Designing a helical minibinder for a DUF6265 family protein

A surface that mixes oily and charged side chains poses a chemical problem: a binder has to cover the nonpolar patches without cutting polar groups off from water or from a partner. The target here, a DUF6265 family protein from the Bacteroidota/Chlorobiota group, presents such a site, built mostly from beta strands.

The target sequence is: MRKIILLCLMVFSTTKIFAQNSGNLTDIEFIAGHWQTNKDGSTIEAFWTEAEGDNMVGVVRMIKEDKATLYEMFAIEMTDSGLEVKVKHFKPGLIGLEAKDNYDHYTFLESSKGRAVFEKQGNDIRVLYEKRPGNKFAIAIGKPVNGEWKFEDFWVFTEMK

The starting binder, a helical design of 86 residues, is: SDEEELERLEEELEELLEEQEELQEQIEEQEEIIEEFEEENEGDDSSETKETLAELEEELVSLEIKLDMVEWFIPIYVKMVEQAQQ

Predicted complex (target, then binder):
Amino acid sequence: MRKIILLCLMVFSTTKIFAQNSGNLTDIEFIAGHWQTNKDGSTIEAFWTEAEGDNMVGVVRMIKEDKATLYEMFAIEMTDSGLEVKVKHFKPGLIGLEAKDNYDHYTFLESSKGRAVFEKQGNDIRVLYEKRPGNKFAIAIGKPVNGEWKFEDFWVFTEMK
Amino acid sequence: SDEEELERLEEELEELLEEQEELQEQIEEQEEIIEEFEEENEGDDSSETKETLAELEEELVSLEIKLDMVEWFIPIYVKMVEQAQQ
């Protein structure tokens, strides 16, 4: 195990359990709607419902050369642990790629107007959802550097009417 | 057809692997730039040198994020290729 043993010591040294902001569906509700972007020859189309009850659901489909190449399904849920984003992946034909009890898992960290940040469980990675000028919204990936977090855009969607 | 699907999936995976290799090379180049800068400026604690080093390190992290983005898709496509070969 050549993983970060000393980082485990840092986690241990911060043994206080903070009452963190657990988030609310209203913190990410700005992504509700129908969105599209193009990247690397693919059309990426996304849709998230408005919040209802304890959840929002969403899908992403990727199309290249007039064929579906990948589907994603999002469940954004208020849980006992706070606001969470869960994602599963499917190939065409709706064939699941994760085991039935597995999924990509992101937990809420912080938000401000039109901006929500989540942590990818088990990694030193953050995922940012951010409203942008011109009826756009971005999903970005962040890593720590120089005591701050640097984000790179993964997708920048434009609203579809 | 299954053969057309497999070929398409293999092309996508090959593109991801090529991008992964390119990013790994860029990361190595950026690491060398940082190492050379540190050697050339050993002992210089000026704010200008610290700011330049910070910018070089931010560029390295930017490349690492882009590599992570590619590496998130690689296992997905590996799995799809494996399933199509069955």

Every structure and every effect on binding described here is computed, not measured. Each mutant is made from the current lead, the best design so far, and is compared with it.

Would the R8N+I65W mutant be expected to bind less well than the starting design? Yes, far weaker binding is predicted. In the starting binder, Ile65 on helix 2 nestles against target Ile141, Gly142, Lys143 and Glu152, while Arg8 on helix 1 only grazes target Lys67. The mutant cannot be placed reliably on the target, so there are no new contacts to inspect. A bulky indole plausibly cannot fit where isoleucine sits, although the swaps are not tested separately. Neither is kept.

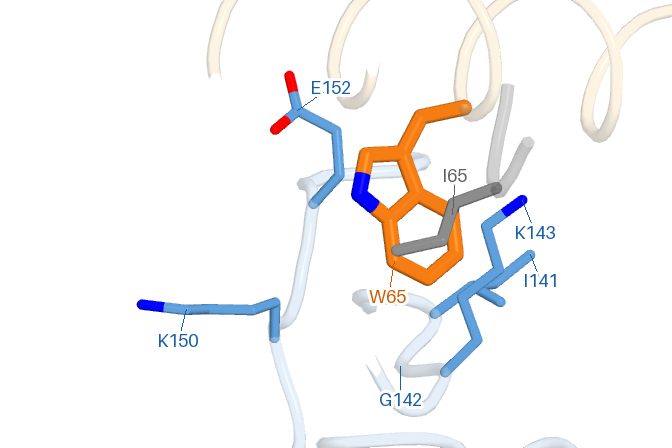
The I65W swap, with the old side chain in gray, the new one in orange, and target Ile141, Gly142, Lys143, Lys150 and Glu152 in blue. Only one of the repeated predictions is pictured each time, with dashes for its possible hydrogen bonds; only those that persist from model to model count as bonds in the text.

What is the expected effect of E57L+E58W on binding? It is expected to diminish binding. On helix 2, position 57 skims target Val145 and Asn146 as either residue. Binder Glu58 rests on Val145, and Trp58 reaches target Lys150 as well. Some packing is added elsewhere, but the backbone hydrogen bond between binder Ala54 and target Asn146 disappears. The large ring may nudge this part of the helix out of position, and the starting design stays in the lead.

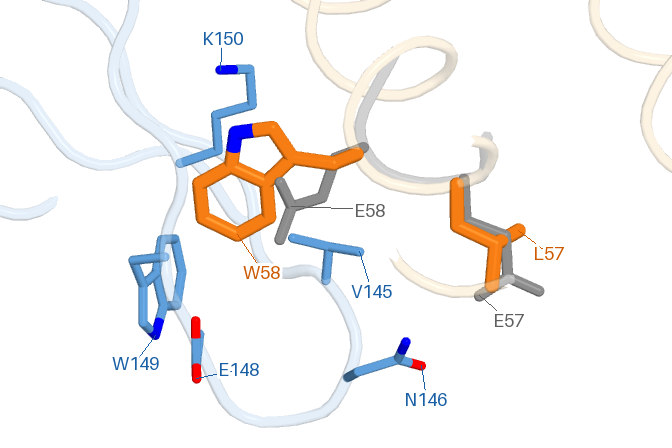
E57L+E58W beside target Val145, Asn146, Glu148, Trp149 and Lys150.

If the E64R+M80F mutant were built, would it beat the current lead? Probably not; it is predicted to fall short. Both swaps lie on helix 2. Arg64 lies against target Lys143 as the glutamate does, but brings a positive charge. Binder Met80 touches target Lys91 and Leu97, whereas Phe80 leaves Leu97 and meets target Leu70, Phe90 and Lys91. Binder Gln83 loses its hydrogen bond to Lys91, which now pairs with binder Glu5. A rigid ring may suit this spot less well than flexible methionine, but the pair leaves the cause open.

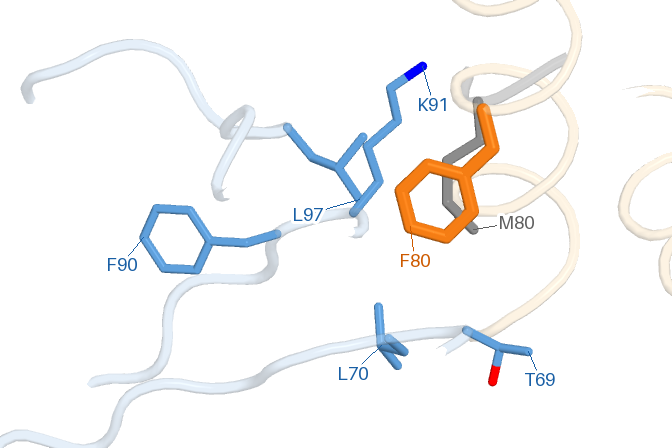
M80F among target Thr69, Leu70, Phe90, Lys91 and Leu97.

Relative to the current lead, would Q83I be expected to raise or lower binding? Raise it, most likely. Binder Gln83, near the end of helix 2, both touches and hydrogen bonds to target Lys91. Isoleucine keeps only the packing, and binder Glu5 gains a salt bridge to that lysine. Lysine has a nonpolar stem and a charged tip, so a reasonable reading is that isoleucine covers the stem while the tip finds an acid. Q83I is carried forward.

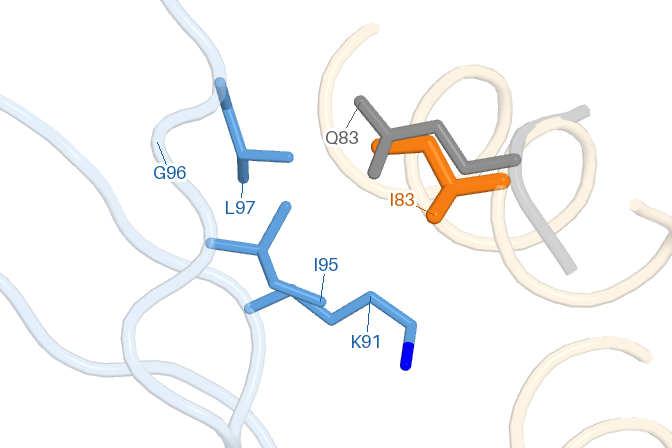
Q83I with target Lys91, Ile95, Gly96 and Leu97.

Is there any binding benefit from R8E+W72Y? Yes, a predicted benefit. In the current lead, Trp72 on helix 2 leans on target His89 and hydrogen bonds to target Asp104. Tyr72 instead hydrogen bonds to target Glu72 and His89, with its ring against His89 and target Phe154. A ring tipped with a hydroxyl seems well matched to this partly polar, partly aromatic patch. Binder position 8 stays in marginal contact with target Lys67, though its reversed charge could also help. Both swaps join Q83I in the current lead, with the credit undivided.

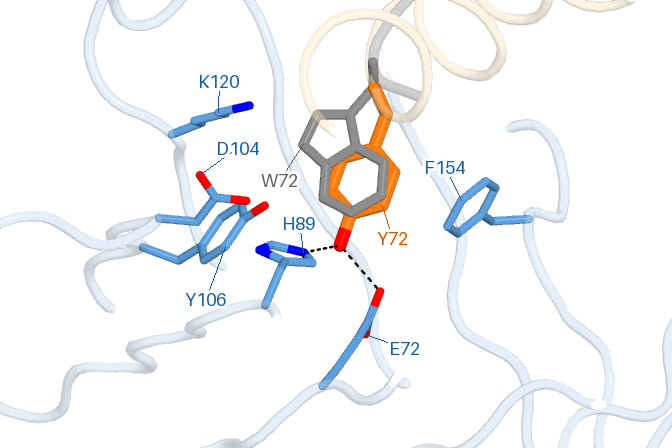
W72Y with target Glu72, His89, Asp104, Tyr106, Lys120 and Phe154.

Is binding preserved, improved or reduced following E8A+Y77K? It is predicted to be preserved. Ala8 gives up the faint contact with target Lys67, and binder Glu12, also on helix 1, loses its salt bridge to target Lys64. On helix 2, Lys77 brushes target Thr69 just as the tyrosine does, and Met80 picks up target Leu70. These changes appear either minor or offsetting, and the current lead stands.

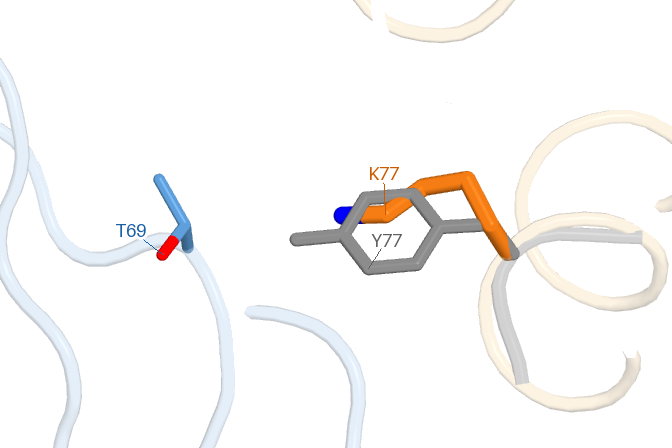
Y77K near target Thr69.

Would the Y77N mutant be expected to bind less well than the current lead? No, comparable binding is predicted. The shorter asparagine loses the glancing contact with target Thr69, while binder Met80 again reaches target Leu70. An aromatic ring at the rim of the interface probably buries too little surface to be missed. The swap is not adopted.

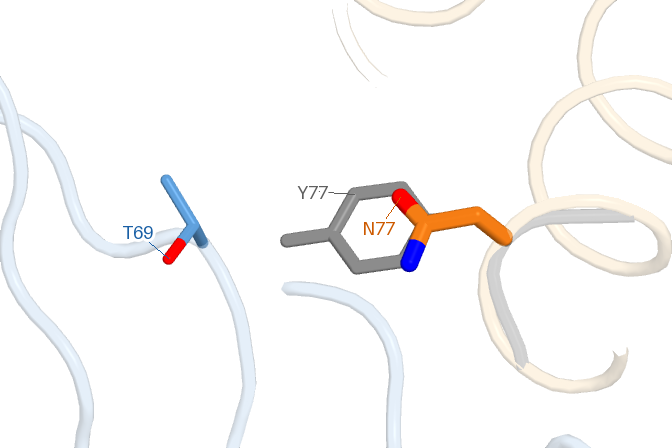
Y77N alongside target Thr69.

What effect is A54L+Y72E expected to have? It is expected to weaken binding. Early in helix 2, Ala54 makes a backbone hydrogen bond to target Asn146, and Leu54 replaces it with packing on the same residue. Glutamate at binder position 72 loses the tyrosine's hydrogen bonds and ring contacts, and puts a negative charge near target Asp104. Lost packing and charge repulsion offer a likely explanation, though the change at 54 may contribute. Both swaps are dropped.

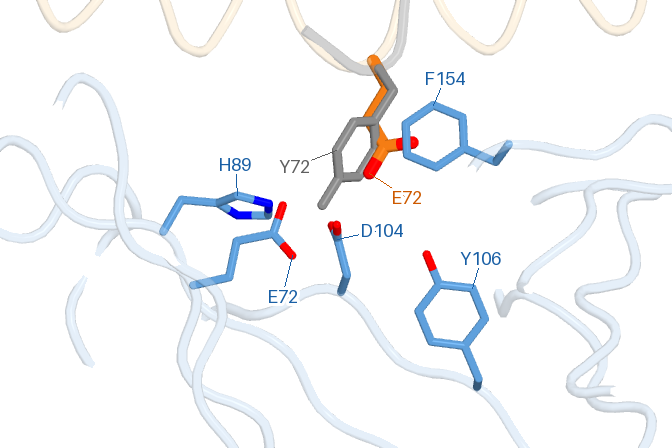
Y72E with target Glu72, His89, Asp104, Tyr106 and Phe154.

Assuming the V61F mutant were built, would it outdo the current lead? Probably not; it is predicted to fall far short. Binder Val61, midway along helix 2, sits among target Lys143, Val145 and Lys150. Phenylalanine leaves Lys143 and extends to target Phe151 and Glu152. Its neighbors suffer: binder Ala54 and Ser62 lose their hydrogen bonds to target Asn146 and Glu152, respectively, and binder Glu58 comes off Val145. Despite new packing farther along the helix, the ring seems too large to let this stretch seat properly. Valine stays.

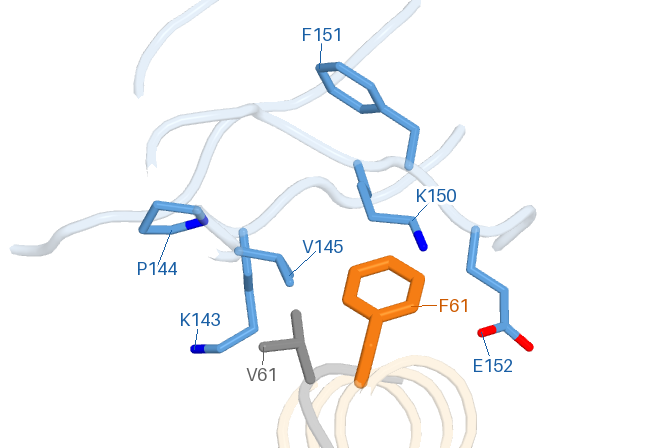
V61F against target Lys143, Pro144, Val145, Lys150, Phe151 and Glu152.

Would E57L+E58K be expected to raise or lower binding? Neither; it would likely leave binding unchanged. Binder Leu57 still only skims target Val145 and Asn146, and Lys58 rests on Val145 as the glutamate does. That contact probably uses the side chain's carbon stem, whichever charge it ends in. Since E57L also accompanies E58W above, tryptophan looks the likelier cause of that loss, although the lead has changed in between. Neither swap is retained.

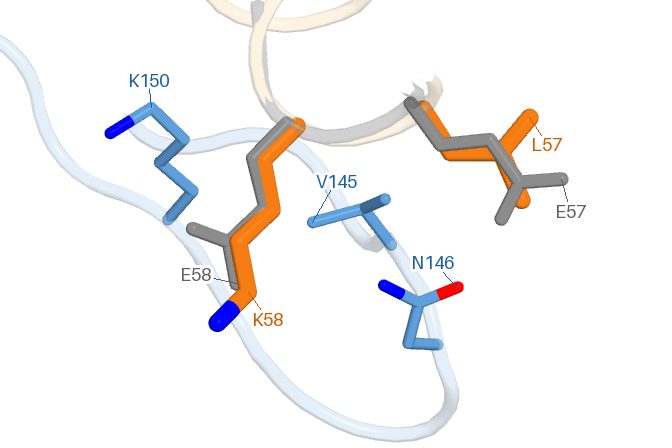
E57L+E58K beside target Val145, Asn146 and Lys150.

Does E64D+I76A bring any binding benefit? No benefit is predicted, and no harm. Binder Asp64 stays against target Lys143 and adds a salt bridge to it. Farther along helix 2, Ile76 covers target Leu70 and His89, whereas alanine hardly reaches Leu70 and target Leu97. Binder Ile65 also slips off target Lys150. The salt bridge may compensate for lost packing, or neither swap may matter much. The current lead is unchanged.

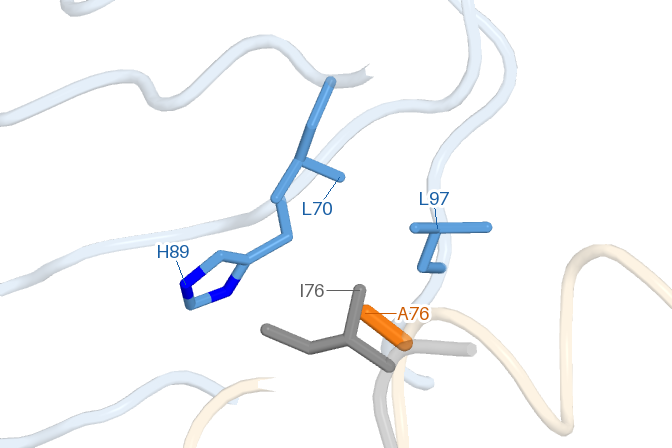
I76A with target Leu70, His89 and Leu97.

Following E8R+E15T, is binding preserved, improved or reduced? Preserved, according to the prediction. On helix 1, Arg8 grazes target Lys67 as the glutamate does, and position 15 has no lasting contact before or after. Restoring the original arginine at no evident cost suggests that W72Y supplies the gain of R8E+W72Y, though E15T keeps this from being a clean test. The current lead keeps both glutamates.

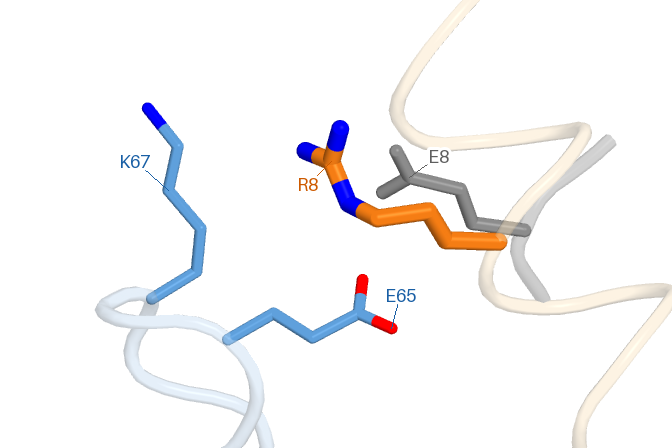
E8R near target Glu65 and Lys67.

Is weaker binding expected from the I76L mutant? No, similar binding is predicted. Leucine keeps the contacts with target Leu70 and His89 and adds target Leu97, while binder Val61 and Ile65 lose touch with target Lys150. This patch appears to accept either branching pattern, so there is no reason to replace isoleucine.

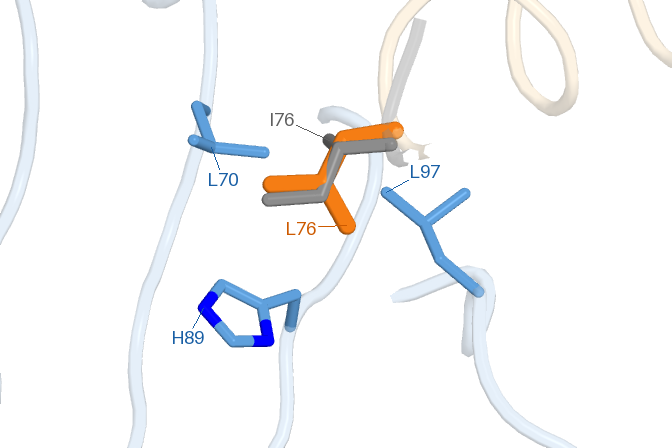
I76L against target Leu70, His89 and Leu97.

What is the expected effect of E19K? It is expected to have essentially none. In the current lead, this helix 1 position makes no persistent contact with the target, and lysine makes none either. The reversed charge is probably screened by water, and the swap is set aside.

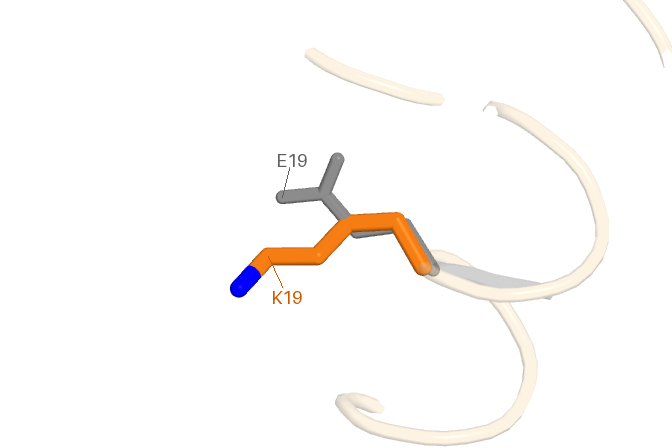
E19K, with no target residue close enough to be drawn.

Were the E57R+S62G mutant built, would it beat the current lead? Probably not; they are predicted to be even. Binder Arg57 remains at the fringe of target Val145 and Asn146. Glycine at 62, also on helix 2, removes the serine's hydrogen bond to target Glu152, while binder Ile65 gains contact with target Gly142. That hydrogen bond may be worth little because water can replace it. The current lead holds.

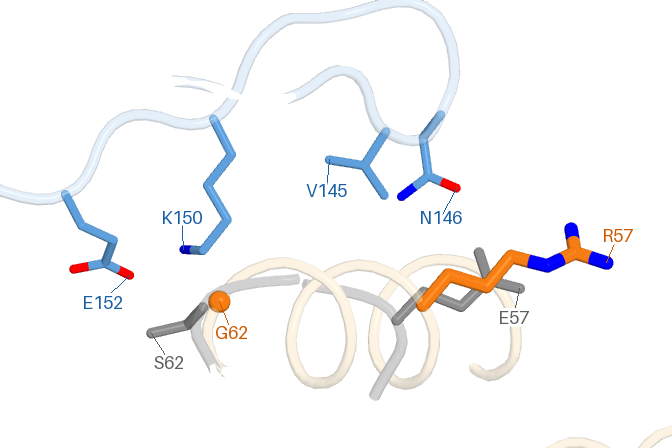
E57R+S62G with target Val145, Asn146, Lys150 and Glu152.

Compared with the current lead, would A54G+I76V raise or lower binding? Neither is expected. Binder Gly54 keeps the hydrogen bond to target Asn146, which runs through the backbone and needs no side chain. Binder Val76, though smaller than isoleucine, still reaches target Leu70 and His89. Keeping these contacts likely explains the tie, and neither swap is carried forward.

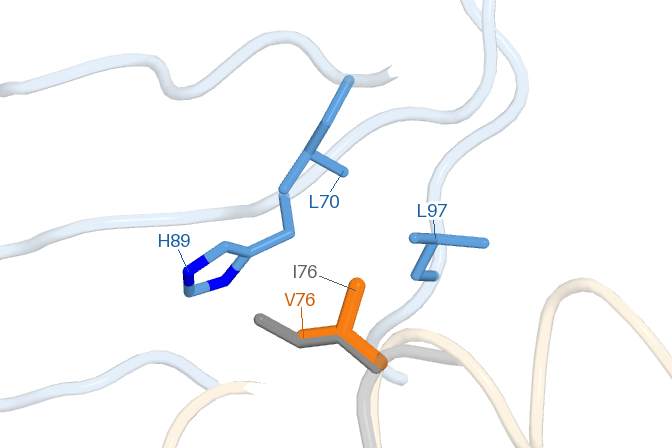
I76V beside target Leu70, His89 and Leu97.

Is any binding benefit to be had from E64R+Y77D? None is predicted, nor any penalty. Binder Arg64 lies along target Lys143 despite their like charges, and Asp77 loses the light touch on target Thr69. Position 64 thus seems tolerant of either charge. This points toward M80F as the liability in E64R+M80F, although the two mutants come from different leads. The current lead remains.

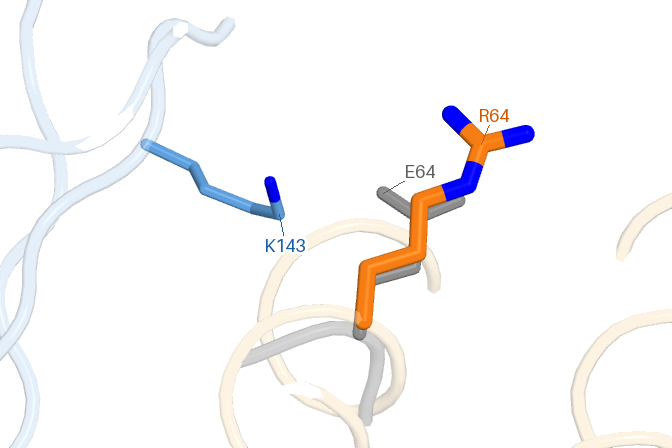
E64R next to target Lys143.

The best design overall carries R8E+W72Y+Q83I. It is predicted to bind better than the starting design, and its interface is modelled with confidence.

Its sequence is: SDEEELEELEEELEELLEEQEELQEQIEEQEEIIEEFEEENEGDDSSETKETLAELEEELVSLEIKLDMVEYFIPIYVKMVEIAQQ

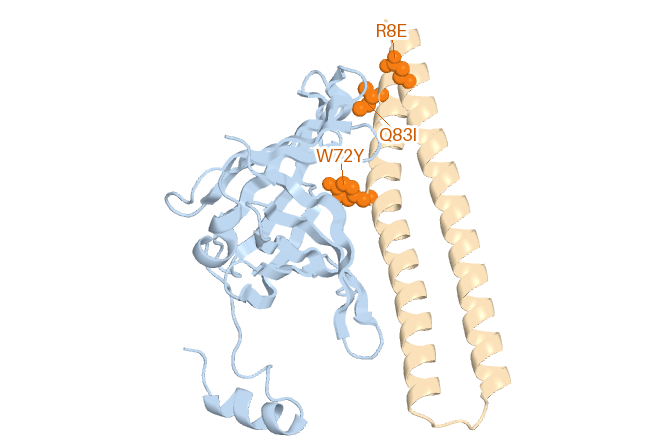
The whole final complex, with the target in pale blue, the binder in pale orange and the R8E+W72Y+Q83I side chains as orange spheres.

For this target, the predictions favor a binder that lays helix 2 across the strands, with compact nonpolar side chains at 61 and 65 facing the region around target Ile141, Lys143 and Val145. They favor tyrosine at 72, where it can pack and hydrogen bond around target His89, and isoleucine at 83 against target Lys91, with binder Glu5 supplying a countercharge. Methionine is the safer choice at 80. Binder Met69 and Phe73 cover target Phe154, and binder Asp68 pairs with target Lys143, though no swap tests these positions.

The predictions leave latitude at binder positions 8, 15, 19, 57 and 77, accept either charge at 58 and 64, and allow several aliphatic side chains at 76. They argue most strongly against an aromatic ring at 61. Paired swaps also warn against tryptophan at 65 or 58, phenylalanine at 80, an acid at 72 near target Asp104, and changes that break the backbone hydrogen bond from binder position 54 to target Asn146.